# A helical minibinder against a Flavobacterium chalcone isomerase domain-containing protein

Target sequence: MKKTLLLTALFISSILFSQSHVEIDGIKIEKSIKVKDGNDKTKLSLNGYGIRDKMWINLYVQALYLEKKTDNADEILNSKNTIATRLYITSTLVTRQKLIKAIEEGMEKSYKGDLDPLRDRLNKFMSFFENELKAEGYVEFVYSQNDEKTYVFLNDDIIGEIEGLDFRKALFGIWLEERAVDKTLKRRLLGK

Starting binder, 92 residues: SVFNEPIRISLRKLARMLEEADEDDGSGMSDLVNAALILKHQLRDAGNTEESEQLRAILNDLLDSDDVEEAARKFIRRARPAVRELLIEMQQ

The site on this chalcone isomerase domain-containing protein combined hydrophobic and basic surfaces. Target Met55 and Trp56 sat in a loop flanked by strand residues Lys54, Ile57 and Leu59. Another loop carried Thr92, Leu93 and Thr95 toward a helix bearing Gln97, Lys98 and Lys101. The binder faced them with helices 2, 3 and 4.

All structures and binding outcomes here were computed, not measured. Each variant was made from, and compared with, the best design so far, called the reference.

## Around the Trp56 loop and Leu93

S30T left predicted affinity about the same. Serine and threonine at this helix 2 position both merely grazed target Trp56, so the extra methyl apparently had little to do. Binder Arg56 gained packing against target Leu93, but the starting design remained the reference.

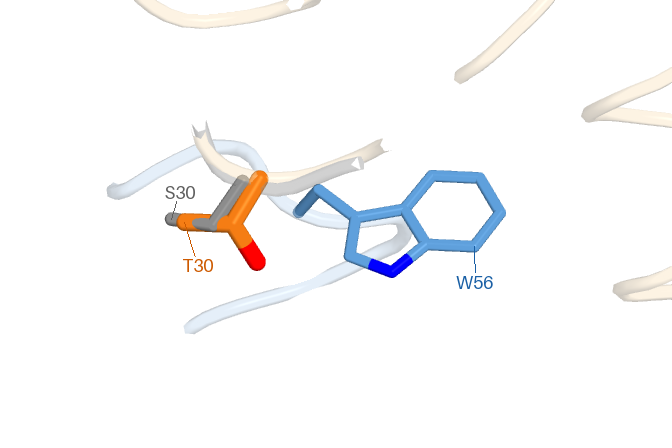
S30T beside target Trp56, with the old side chain in gray, the new one in orange and the target in blue. In every panel, a dashed line is a polar contact in that particular model; the text goes by what most predictions agree on, which may be fewer bonds.

S30D, L59Q, L62A and A72L together were predicted to weaken binding greatly, and no reliable pose emerged. Binder Leu62 had rested against target Met55 and Trp56, and binder Ala72 against that same tryptophan, while the other two positions made only glancing contact. Lost hydrophobic surface, added polarity or crowding could each have been responsible.

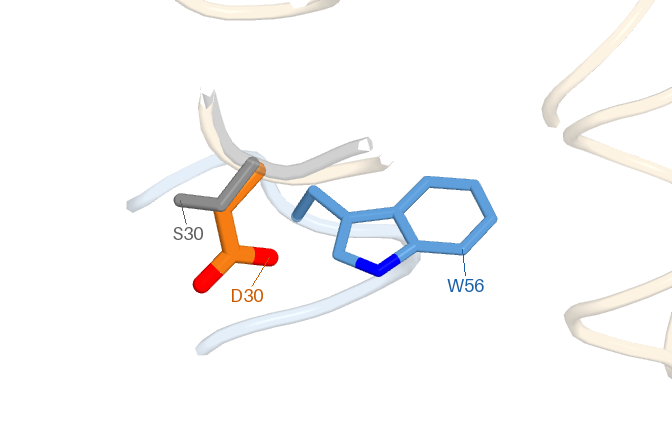
S30D near target Trp56, with the variant laid onto the reference pose.

With L37M, predicted affinity hardly moved. The helix 2 leucine had only brushed target Ile57 and Leu93, whereas the more flexible methionine settled against Leu93. Binder Leu62 meanwhile lost its packing with target Met55, perhaps cancelling the gain, and the mutation was not kept.

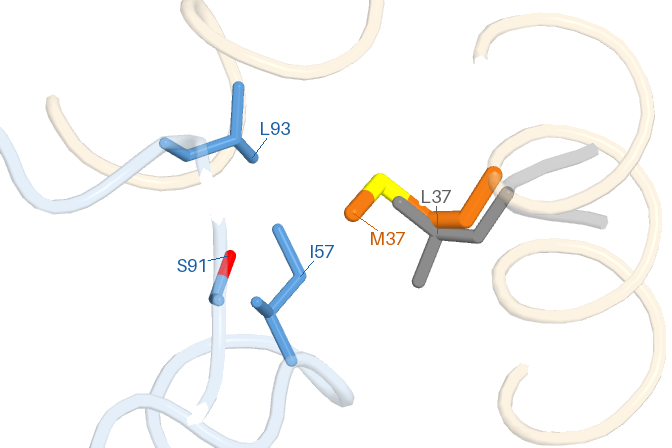
L37M with target Ile57, Ser91 and Leu93.

L63N was predicted to destabilize the complex severely. From helix 3, binder Leu63 had nestled among target Lys54, Ile57, Leu59 and Leu93, its backbone hydrogen-bonded to Lys54. With asparagine, the binder could not be placed confidently. The two residues are similar in size, which suggested that this hydrophobic patch would not accept a polar amide.

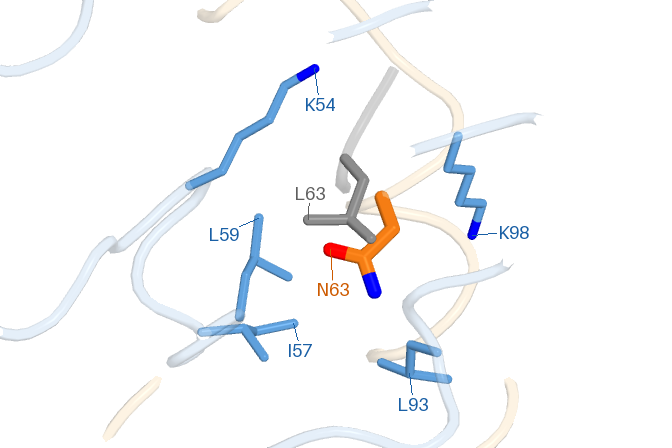
L63N among target Lys54, Ile57, Leu59, Leu93 and Lys98.

V33A gave far lower predicted affinity and left the binding mode uncertain. The helix 2 valine had lain against target Trp56 and Ile57, and alanine was probably too short to cover them.

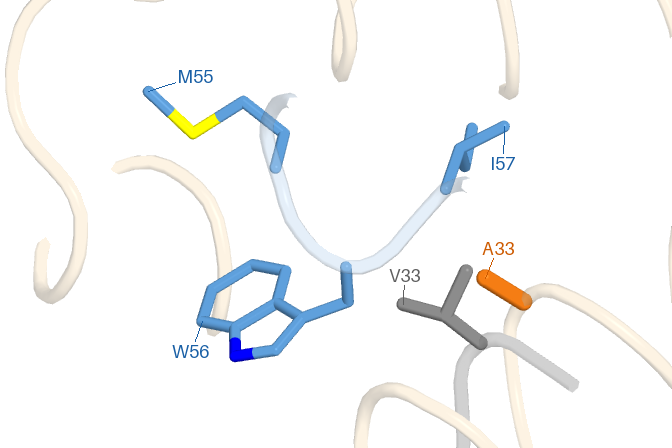
V33A facing target Met55, Trp56 and Ile57.

A71K, in helix 4, was predicted to weaken binding sharply. The alanine had made only light contact with target Met55. A long, charged lysine may have been hard to accommodate beside that hydrophobic loop, although there was no dependable pose in which to check this.

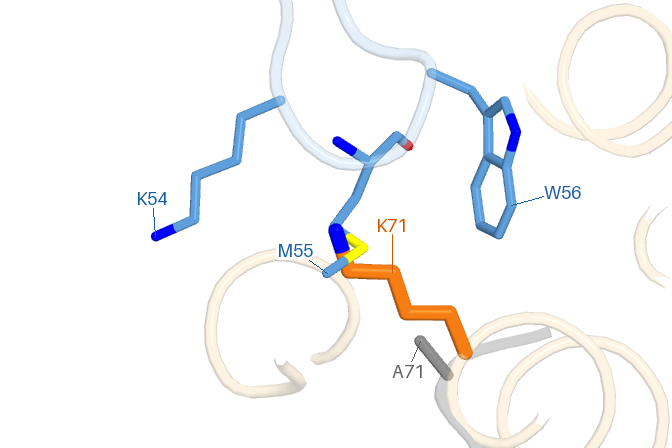
A71K laid onto the reference pose, near target Lys54, Met55 and Trp56.

## Helix 3 and the Lys98 edge

D64E made no appreciable difference to predicted affinity and was not retained. Glutamate preserved the aspartate's salt bridge to target Lys98, so either length of acid seemed to serve. Binder Asn60 gained a hydrogen bond to that lysine, while binder Leu63 lost its backbone bond to target Lys54.

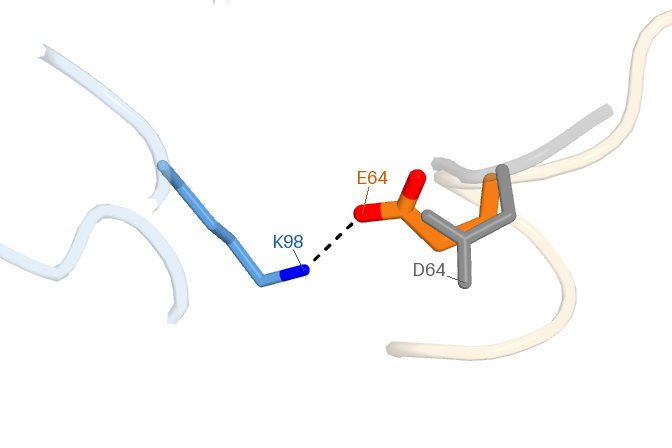
D64E opposite target Lys98.

For D66A, the prediction was essentially unchanged, and the reference stood. This binder loop position skimmed target Met55 with either side chain, suggesting that the carboxylate contributed little.

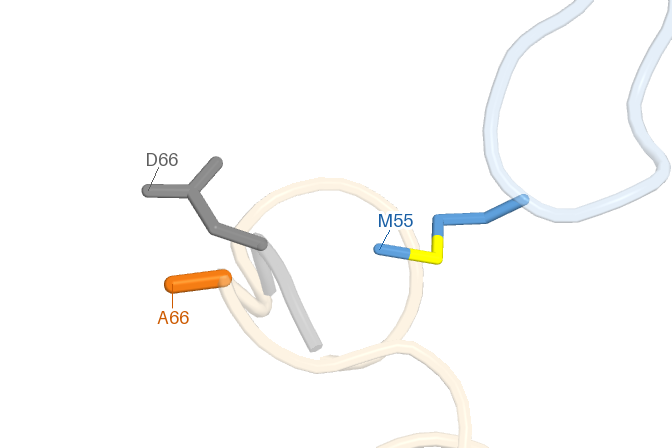
D66A beside target Met55.

Combining L59E, N60E, L63Y and D64Q lowered predicted affinity drastically, leaving no convincing docked arrangement. These helix 3 mutations put a bulky tyrosine where Leu63 had fitted, removed the acid that paired with target Lys98, and added charges near target Leu93. Position 63 was a plausible culprit given L63N, but the effects could not be separated.

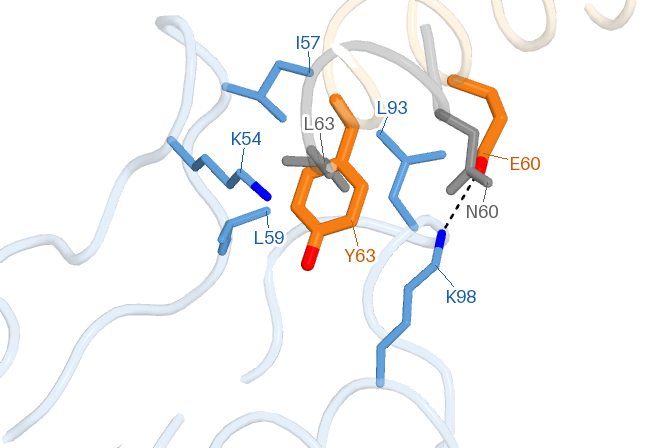
L63Y and N60E with target Lys54, Ile57, Leu59, Leu93 and Lys98.

N60D was predicted to strengthen binding, and this variant became the reference. Like asparagine, aspartate made only marginal contact with target Leu93 and Lys98, though its charge may have complemented the lysine at a distance. One turn away, binder Arg56 now hydrogen-bonded to the backbone of target Thr92 and leaned on Leu93. That packing had also appeared with S30T, so it was unlikely to be the whole explanation.

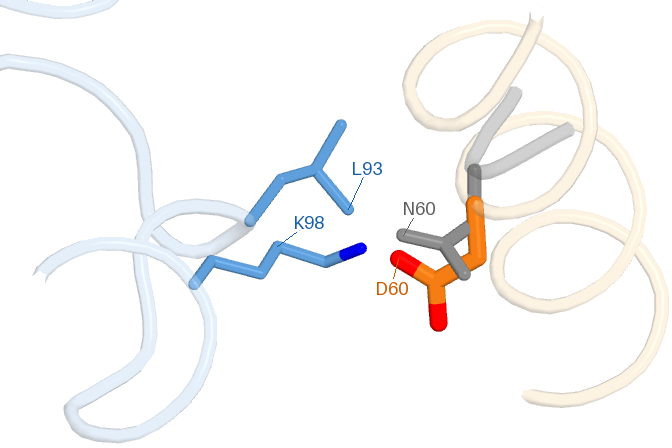
N60D near target Leu93 and Lys98.

## The Thr92 loop and its neighbors

H41E, E53D, Q54A and D60Y together were predicted to stabilize the complex, and all four were carried into the new reference. Tyr60 reached what aspartate had not, packing against target Leu93, Thr95 and Lys98, with a hydrogen bond to Thr95 and a backbone hydrogen bond to Lys98. In helix 2, Glu41 hydrogen-bonded to target Thr92, where histidine had made no lasting contact. Binder positions 53 and 54 had no steady partner before or after.

Elsewhere, binder Asp64 added a salt bridge to target Lys101, and binder Ser65 and Ala71 gained packing with target Met55 and Trp56, respectively. Binder Leu63 stopped packing against target Lys54. Tyr60 and Glu41 were the likeliest contributors, but neither was tested alone.

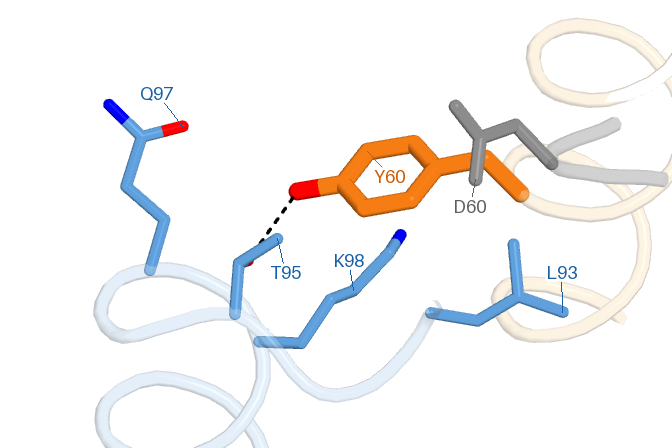
D60Y with target Leu93, Thr95, Gln97 and Lys98.

A variant carrying L37I, E41L, L62K and L63G had much lower predicted affinity and no well-defined pose. It gave up the binder leucines that had covered target Met55, Trp56, Ile57, Leu59 and Leu93, along with the glutamate that bonded to Thr92. Stripping this hydrophobic contact was a likely cause, and glycine may also have loosened helix 3.

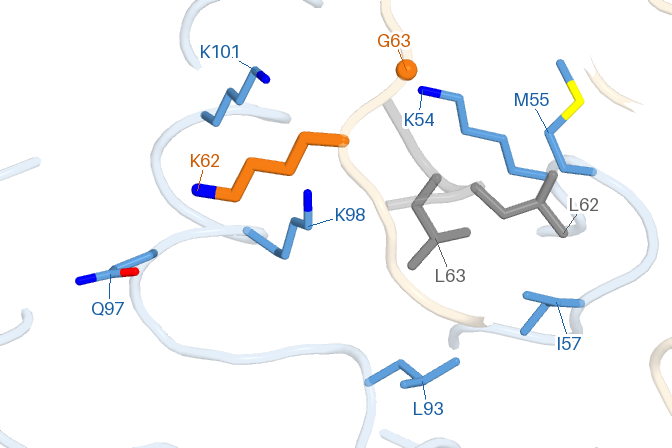
L63G and L62K laid onto the reference pose, with target residues including Met55, Ile57 and Leu93.

## The binder's N-terminal loop

N4S was neutral for predicted binding and was not adopted. Neither asparagine nor serine engaged the target steadily from this loop.

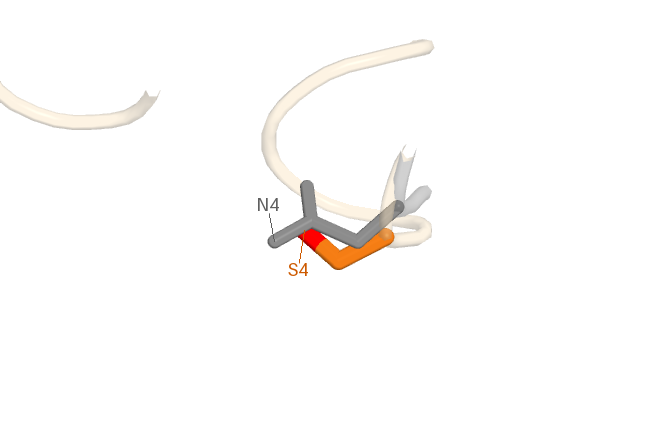
N4S, with no target residue close enough to be drawn.

## The helical face across both target loops

E41D, L59K, Y60F and A72M were together predicted to destabilize the complex greatly, and the binder's placement became unreliable. They shortened the acid bonded to target Thr92, replaced a leucine lying against target Leu93 with a charge, removed the tyrosine hydroxyl, and added bulk near target Trp56. Every variant with a polar residue at binder position 59 or a larger one at 72 had now fared badly, though always alongside other mutations.

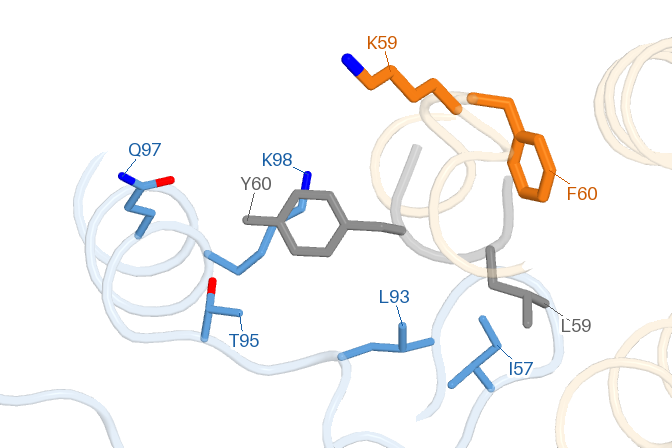
Y60F and L59K laid onto the reference pose, near target Ile57, Leu93, Thr95, Gln97 and Lys98.

V33A, made this time in the current reference, lowered predicted affinity, though less dramatically than before. Alanine only grazed target Trp56 and Ile57, where valine had packed. Binder Leu37 and Lys40 settled against target Leu93, and binder Tyr60 exchanged its contacts with target Thr95 for a hydrogen bond to the Leu93 backbone. Binder Arg56 lost its bond to target Thr92. The broader interface may have cushioned the loss of the valine without making up for it.

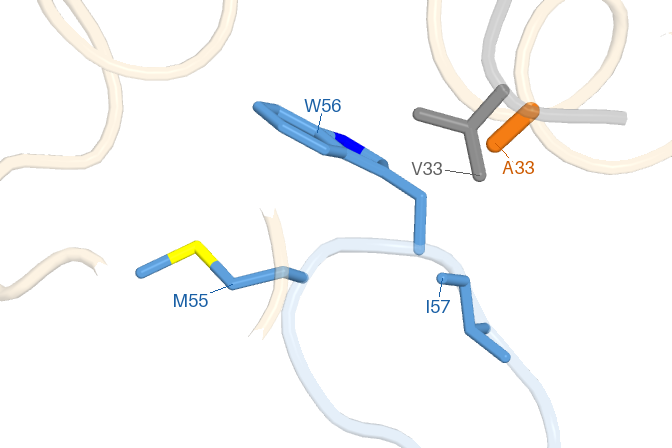
V33A beside target Met55, Trp56 and Ile57.

G28M, Y60D, V68A and E69A left predicted affinity about level, so the reference was kept. Asp60 traded the tyrosine's packing and hydrogen bonds for a salt bridge to target Lys98. Ala68 still met target Trp56 but no longer Met55, and binder positions 28 and 69 had no steady contacts.

The contacts that binder Asp64, Ser65 and Ala71 had gained earlier disappeared, while binder Leu37, Glu41 and Leu63 gained packing with target Leu93, Thr92 and Lys54, respectively. These exchanges may have balanced out, and tyrosine was evidently not indispensable in this combination.

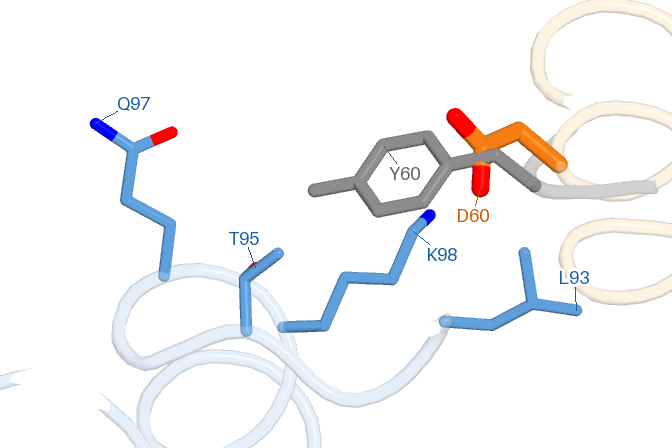
Y60D with target Leu93, Thr95, Gln97 and Lys98.

## The whole interface

The best design differed from the start by H41E, E53D, Q54A and N60Y, the last reached by way of aspartate. Its predicted affinity was far higher than the starting binder's, and its interface was modelled with confidence.

Final binder: SVFNEPIRISLRKLARMLEEADEDDGSGMSDLVNAALILKEQLRDAGNTEESDALRAILYDLLDSDDVEEAARKFIRRARPAVRELLIEMQQ

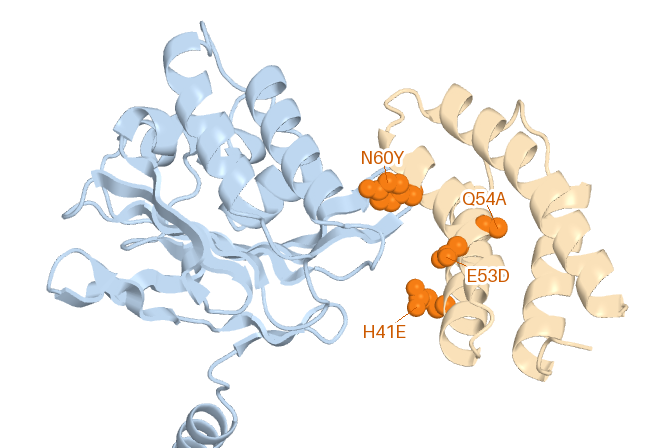
The final complex, with the target in pale blue, the binder in pale orange and side chains that differ from the start as orange spheres.

The predictions favored a hydrophobic center over target Met55, Trp56, Ile57 and Leu93. Single mutations supported leucine at binder position 63 and valine at 33 most directly, with binder Met29, Leu59, Leu62, Val68 and a small Ala71 completing the surface. At the rim, they favored polar partners for target Thr92 (binder Lys40, Glu41 and Arg56), an acid at binder position 64 facing the target lysines, and tyrosine or aspartate at 60.

They argued against a polar side chain at binder position 63, a smaller one at 33 and lysine at 71. Less certainly, because the evidence came from combined mutations, they also disfavored polarity at 59, loss of the leucine at 62 and extra bulk at 72.